A tryptophan sits among the charged side chains on a helical face of the target, a DUF309 domain-containing protein from unclassified Anaerolineaceae. A 63-residue minibinder was modelled against this face, and a script chose substitutions to try on the running best. All structures and outcomes were computed, so each ranking is a prediction of binding and not a measurement.

Target sequence: MTKRKEEVPQEVNDGIRLLNQDQFYEAHEAFETSWRRTQDPSREFYRALLQVSGGFFRLSQGKPQASKEFFTHALKWLALFPSPLLGFNTGILIDDIQKINNEIENGYLDIQELKEMLHLLYKSEMSTQ

Starting binder: NLLTEDELREEAEGALDYYKKEYSEDPGSEDNRDIYEESLADLEEYKKTGDLKKLRMIIMYYH

The binder's third helix laid M57, M60 and Y61 against an aromatic patch formed by the target's Y25, H28, F57 and F70, and its terminal H63 rested on the target's W35. Around these, binder E11, E38 and R56 formed salt bridges.

The first candidate, L to A at position 2 and E to R at position 38, ranked far worse. In the binder's opening loop, L2 had lain against target R37, while E38 in the second helix had paired with target R58 and K63. The variant could not be placed reliably. An arginine facing positive charges was a plausible cause, though the shortened leucine may have contributed.

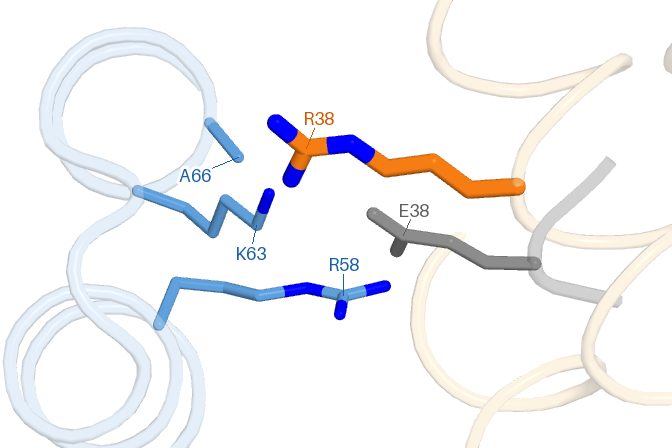
E to R at position 38 near target R58, K63 and A66, with the old side chain gray, the new one orange and target residues blue. The close-ups each come from a single predicted structure, whose polar contacts are dashed; the text counts only contacts that most of the models share.

Substituting D to Q at position 31, E to V at position 38 and K to E at position 53 also ranked far worse, leaving the binding mode uncertain. Glutamine removed a negative charge near target E69, but valine could not keep the salt bridges of E38. Replacing K53, which had leaned on target Y25, also brought an acid toward target E29.

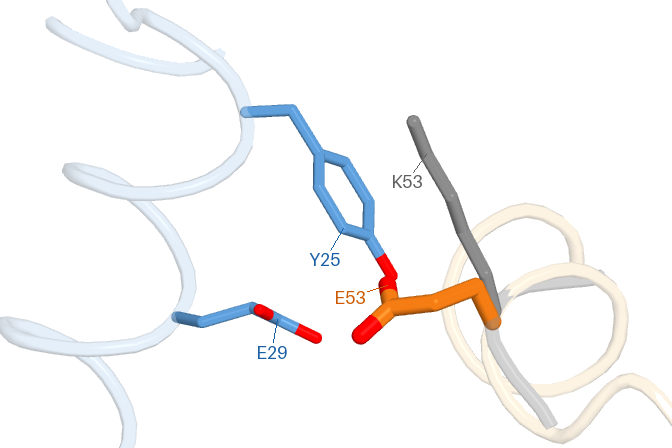
K to E at position 53, overlaid on the earlier pose, with target Y25 and E29.

With K to E at position 53, M to A at position 60 and Y to K at position 61, the design ranked far worse. Binder M60 had reached across the aromatic patch, and Y61 had covered target A66, E69 and F70. No dependable complex emerged, perhaps because alanine and lysine offered too little nonpolar surface.

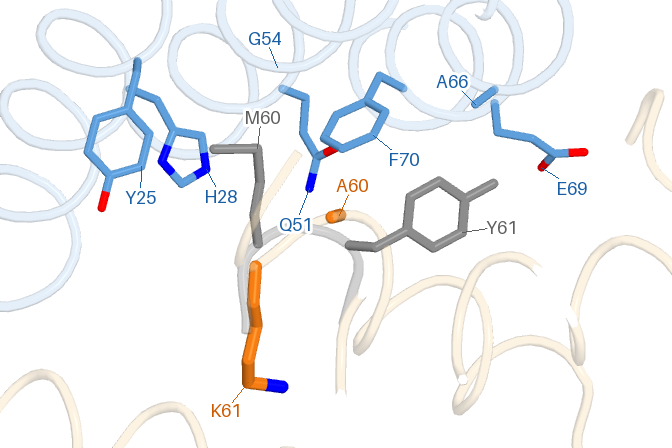
M to A at position 60 and Y to K at position 61, with target Y25, H28, E69 and F70.

D to K at position 31, R to F at position 56 and H to L at position 63 together ranked far worse, again without a settled pose. Phenylalanine could not replace the salt bridge from R56 to target E29, and leucine gave up the histidine's hydrogen bond to target R36. Lysine might have suited target E69, but the effects could not be separated.

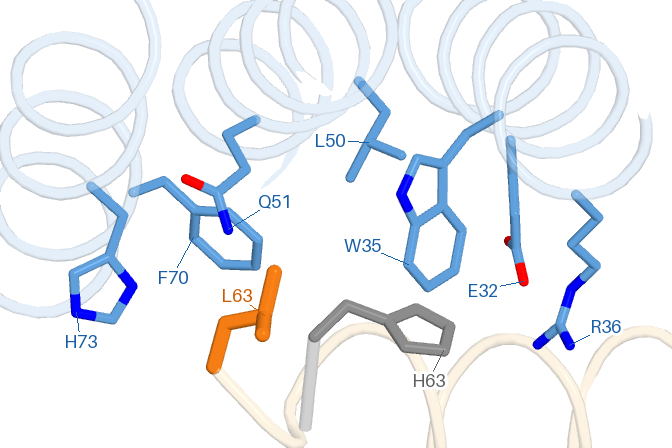
H to L at position 63, superimposed on the earlier pose, with target E32, W35 and R36.

The next candidate, L to I at position 2 and D to N at position 31, ranked better and became the running best. Isoleucine touched target R36 as well as R37. Where aspartate had faced the like charge of target E69, neutral asparagine hydrogen-bonded to it and packed against A66, so relief of repulsion may have helped. Binder Y61 also traded its contact with target E69 for packing and a hydrogen bond with R58.

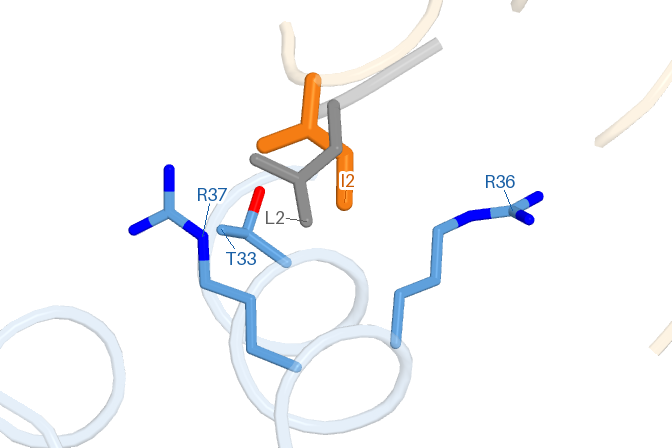
L to I at position 2, beside target T33, R36 and R37.

K to G at position 53 with M to L at position 60 ranked far worse, and the model found no convincing arrangement. Glycine left no side chain for target Y25 and tends to loosen helices. Leucine, though hydrophobic, may have lacked methionine's reach among the aromatic rings.

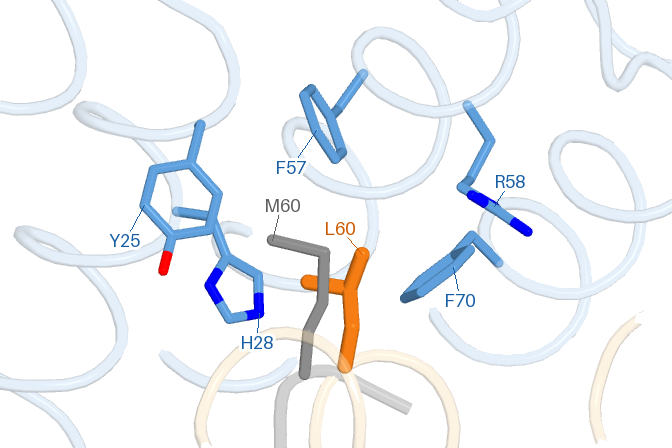
M to L at position 60, among target Y25, H28, F57 and F70.

Combining R to K at position 56, Y to H at position 61 and H to L at position 63 ranked far better, and all three were carried forward. Lysine preserved the salt bridge to target E29. The smaller ring of H61 kept the contacts with target R58 and F70 and added A66. L63 lost the hydrogen bonds to target R36 and Q51, but kept the backbone bond to R47 and extended its packing from E32 and W35 to L50. Binder N31 also gained contact with target Q65 and a hydrogen bond to the A66 backbone. Closer nonpolar packing was a possible explanation, but no single substitution could be credited, and L63 had already appeared in a candidate that ranked far worse.

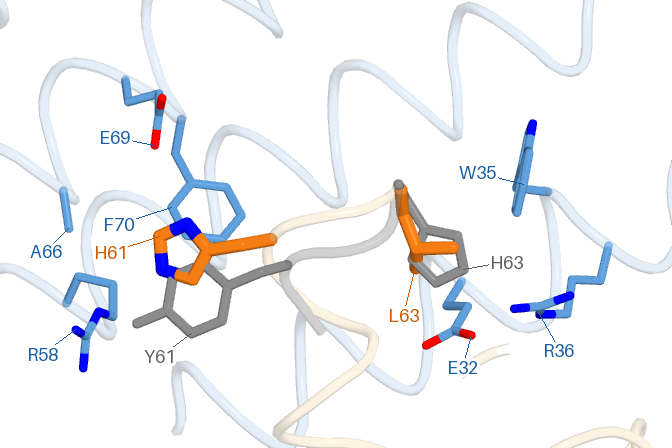
H to L at position 63 and Y to H at position 61, with target E32, W35, R58 and F70.

I to S at position 2 and M to I at position 60 ranked far worse. I2, by then resting on target T33 and R36, gave way to a serine with no lasting contact. I60 still met target H28, F57 and F70 but missed Y25, suggesting that a shorter, branched chain could not span the patch.

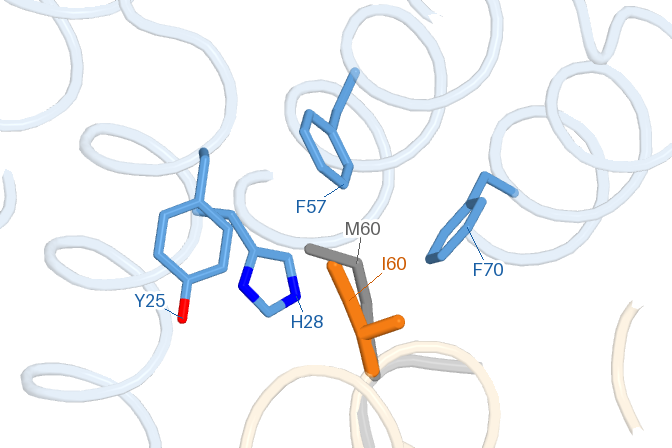
M to I at position 60, with target Y25, H28, F57 and F70.

A candidate carrying I to L at position 35, E to Y at position 38 and I to V at position 59 ranked far worse. Positions 35 and 59 were marginal to the interface before and after. Tyrosine, however, merely grazed target A66 in place of the salt bridges to R58 and K63, and binder N31 and H61 lost hydrogen bonds. New contacts from binder K56 to target Y25 and E32 apparently did not compensate.

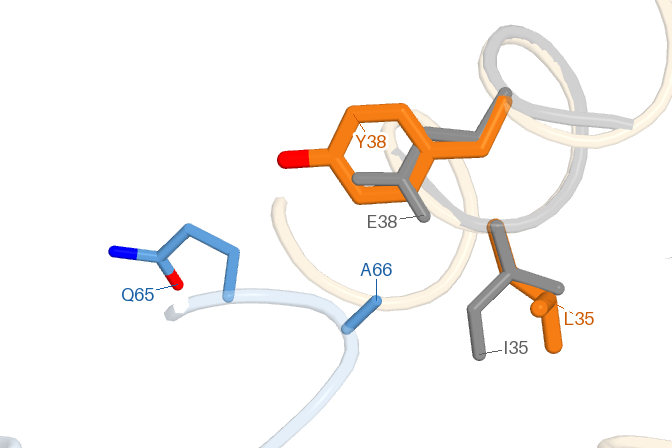
E to Y at position 38 and I to L at position 35, with the old binder overlaid on the new pose, near target Q65 and A66.

M to R at position 57, H to F at position 61 and L to H at position 63 ranked worse. Arginine kept methionine's contact with target Y25 but not F57. Phenylalanine could not hydrogen-bond to target R58, and the restored histidine packed against W35 without E32 or L50. Binder N31 and K53 lost contacts too, so the cost was probably shared.

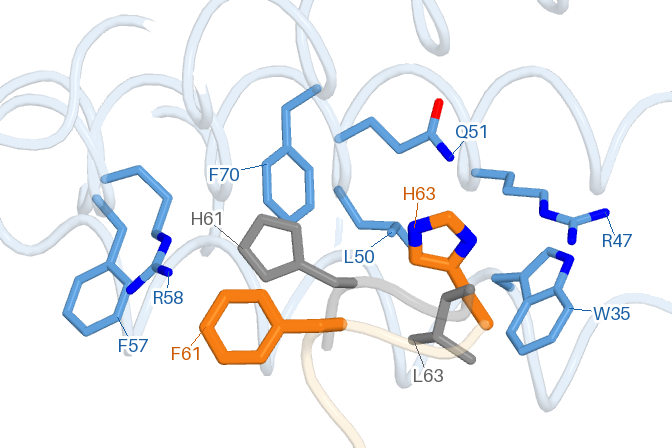
L to H at position 63 and H to F at position 61, with target W35, L50, R58 and F70.

N to S at position 1 with R to K at position 33 ranked about the same, and the running best was retained. Neither position engaged the target steadily with either side chain.

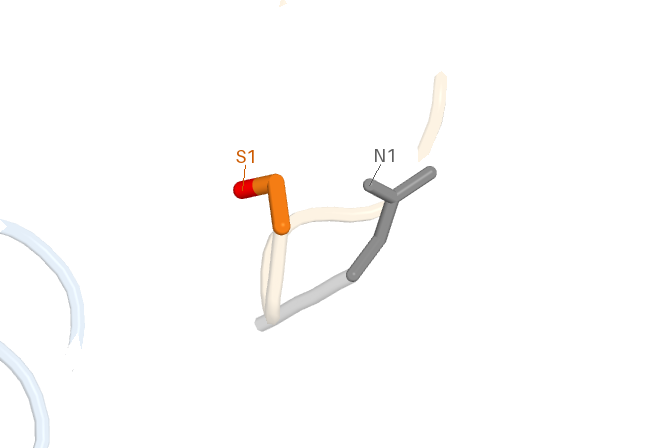
N to S at position 1, with no target residue near enough to draw.

With E to W at position 11, M to S at position 60 and L to V at position 63, the ranking was far worse and the pose unresolved. Tryptophan removed the first helix's salt bridge to target R36, while serine and valine presumably underfilled the aromatic patch and the surface beside W35.

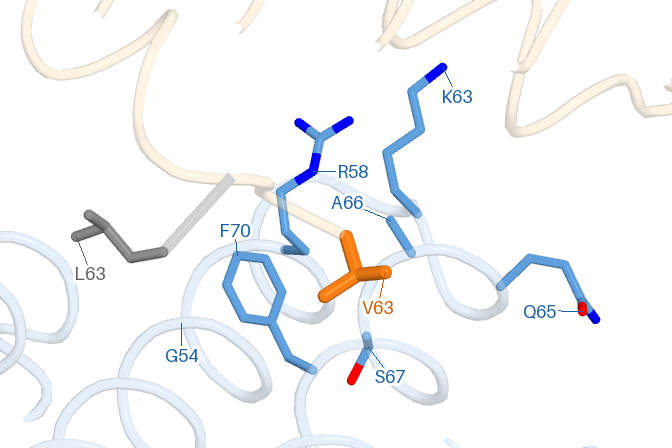
L to V at position 63, laid over the earlier pose, with target R58, A66 and F70.

T to S at position 4 and N to Y at position 32 ranked worse. Position 4 stayed clear of the target. Unlike asparagine, Y32 packed against target E69 and hydrogen-bonded to it, so the contacts did not explain the decline.

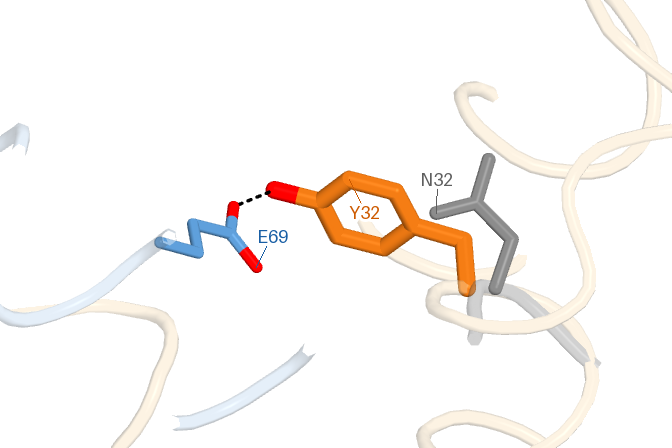
N to Y at position 32, beside target E69.

L to R at position 3, M to P at position 60 and L to V at position 63 ranked far worse, with no trustworthy placement. Binder L3 had packed against target R36, which an arginine would be expected to repel. Proline removed the methionine's reach and probably distorted the third helix, while valine shortened the side chain facing target W35.

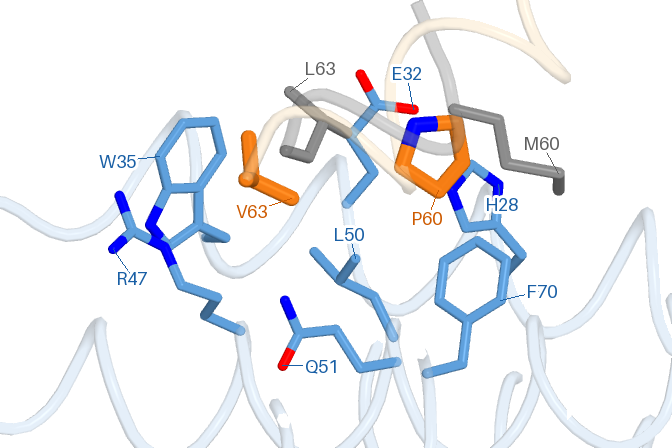
L to V at position 63 and M to P at position 60, with target H28, W35, L50 and F70.

Pairing N to S at position 1 with N to Y at position 32 ranked worse. Serine made no stable contact, and tyrosine again engaged target E69. Since S1 had earlier seemed harmless and both Y32 candidates had declined, the tyrosine was the likely cause.

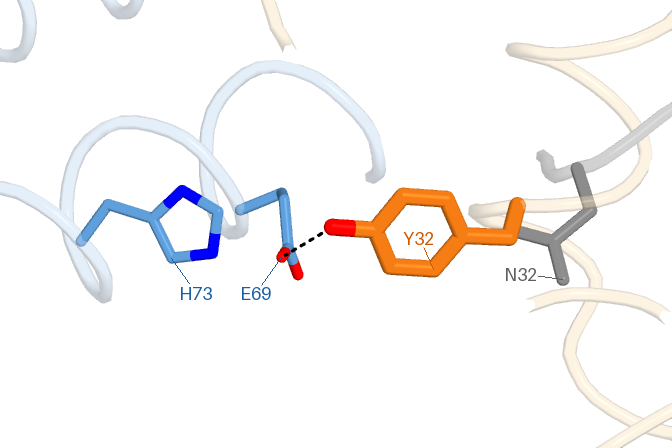
N to Y at position 32, with target E69 and H73.

L to D at position 3, I to F at position 59 and L to M at position 63 ranked far worse and gave no clear binding mode. Aspartate complemented target R36 in charge but sacrificed leucine's packing. Phenylalanine added bulk where I59 had only brushed that arginine, and methionine may have fitted less snugly against target W35 and L50.

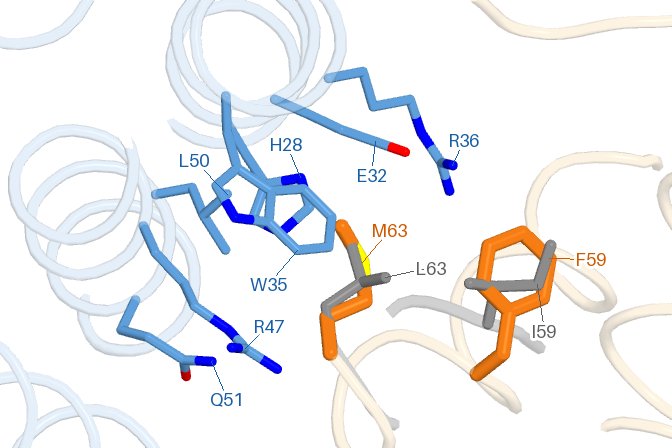
L to M at position 63 and I to F at position 59, with target W35, R36 and L50.

E to F at position 11 with K to R at position 53 ranked far worse, and the complex could not be modelled with confidence. Arginine retained the charge of the lysine lying on target Y25, so the lost salt bridge to target R36 seemed the likelier cause, though neither change was tried alone.

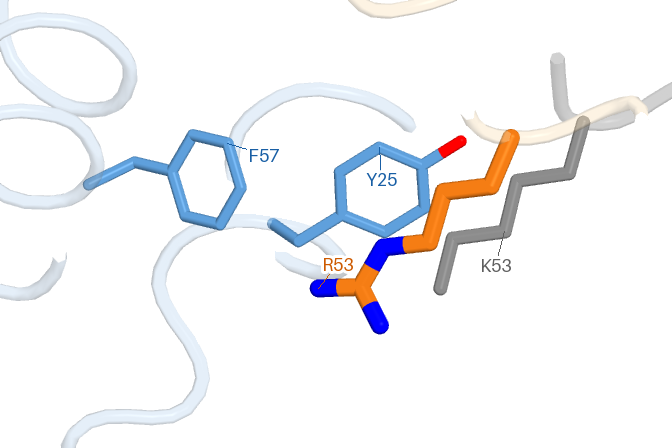
K to R at position 53, near target Y25 and F57.

The best design overall carried I2, N31, K56, H61 and L63. It ranked far better than the start and had a confidently predicted interface, which included a salt bridge from binder D34 to target K63.

Final binder: NILTEDELREEAEGALDYYKKEYSEDPGSENNRDIYEESLADLEEYKKTGDLKKLKMIIMHYL

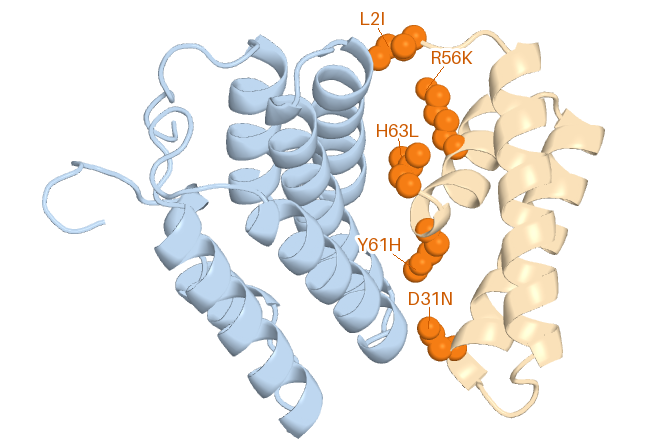
The final complex, with the target pale blue, the binder pale orange and side chains differing from the start as orange spheres.

For this target, the predictions favored a hydrophobic center ringed by complementary charges, although substitutions were always tried in groups. The center called for long, flexible methionines at binder positions 57 and 60 over the aromatic patch, K53 against target Y25, histidine at 61 by target R58 and F70, and leucine at 63 against target W35 and L50. The rim favored glutamate at 11 for target R36, glutamate at 38 for target R58 and K63, a positive charge at 56 for target E29, neutral asparagine at 31, and aliphatic side chains at 2 and 3. The changes to avoid were those that replaced M60 or K53, removed either glutamate, charged position 3 or put tyrosine at 32, since every candidate containing one ranked worse.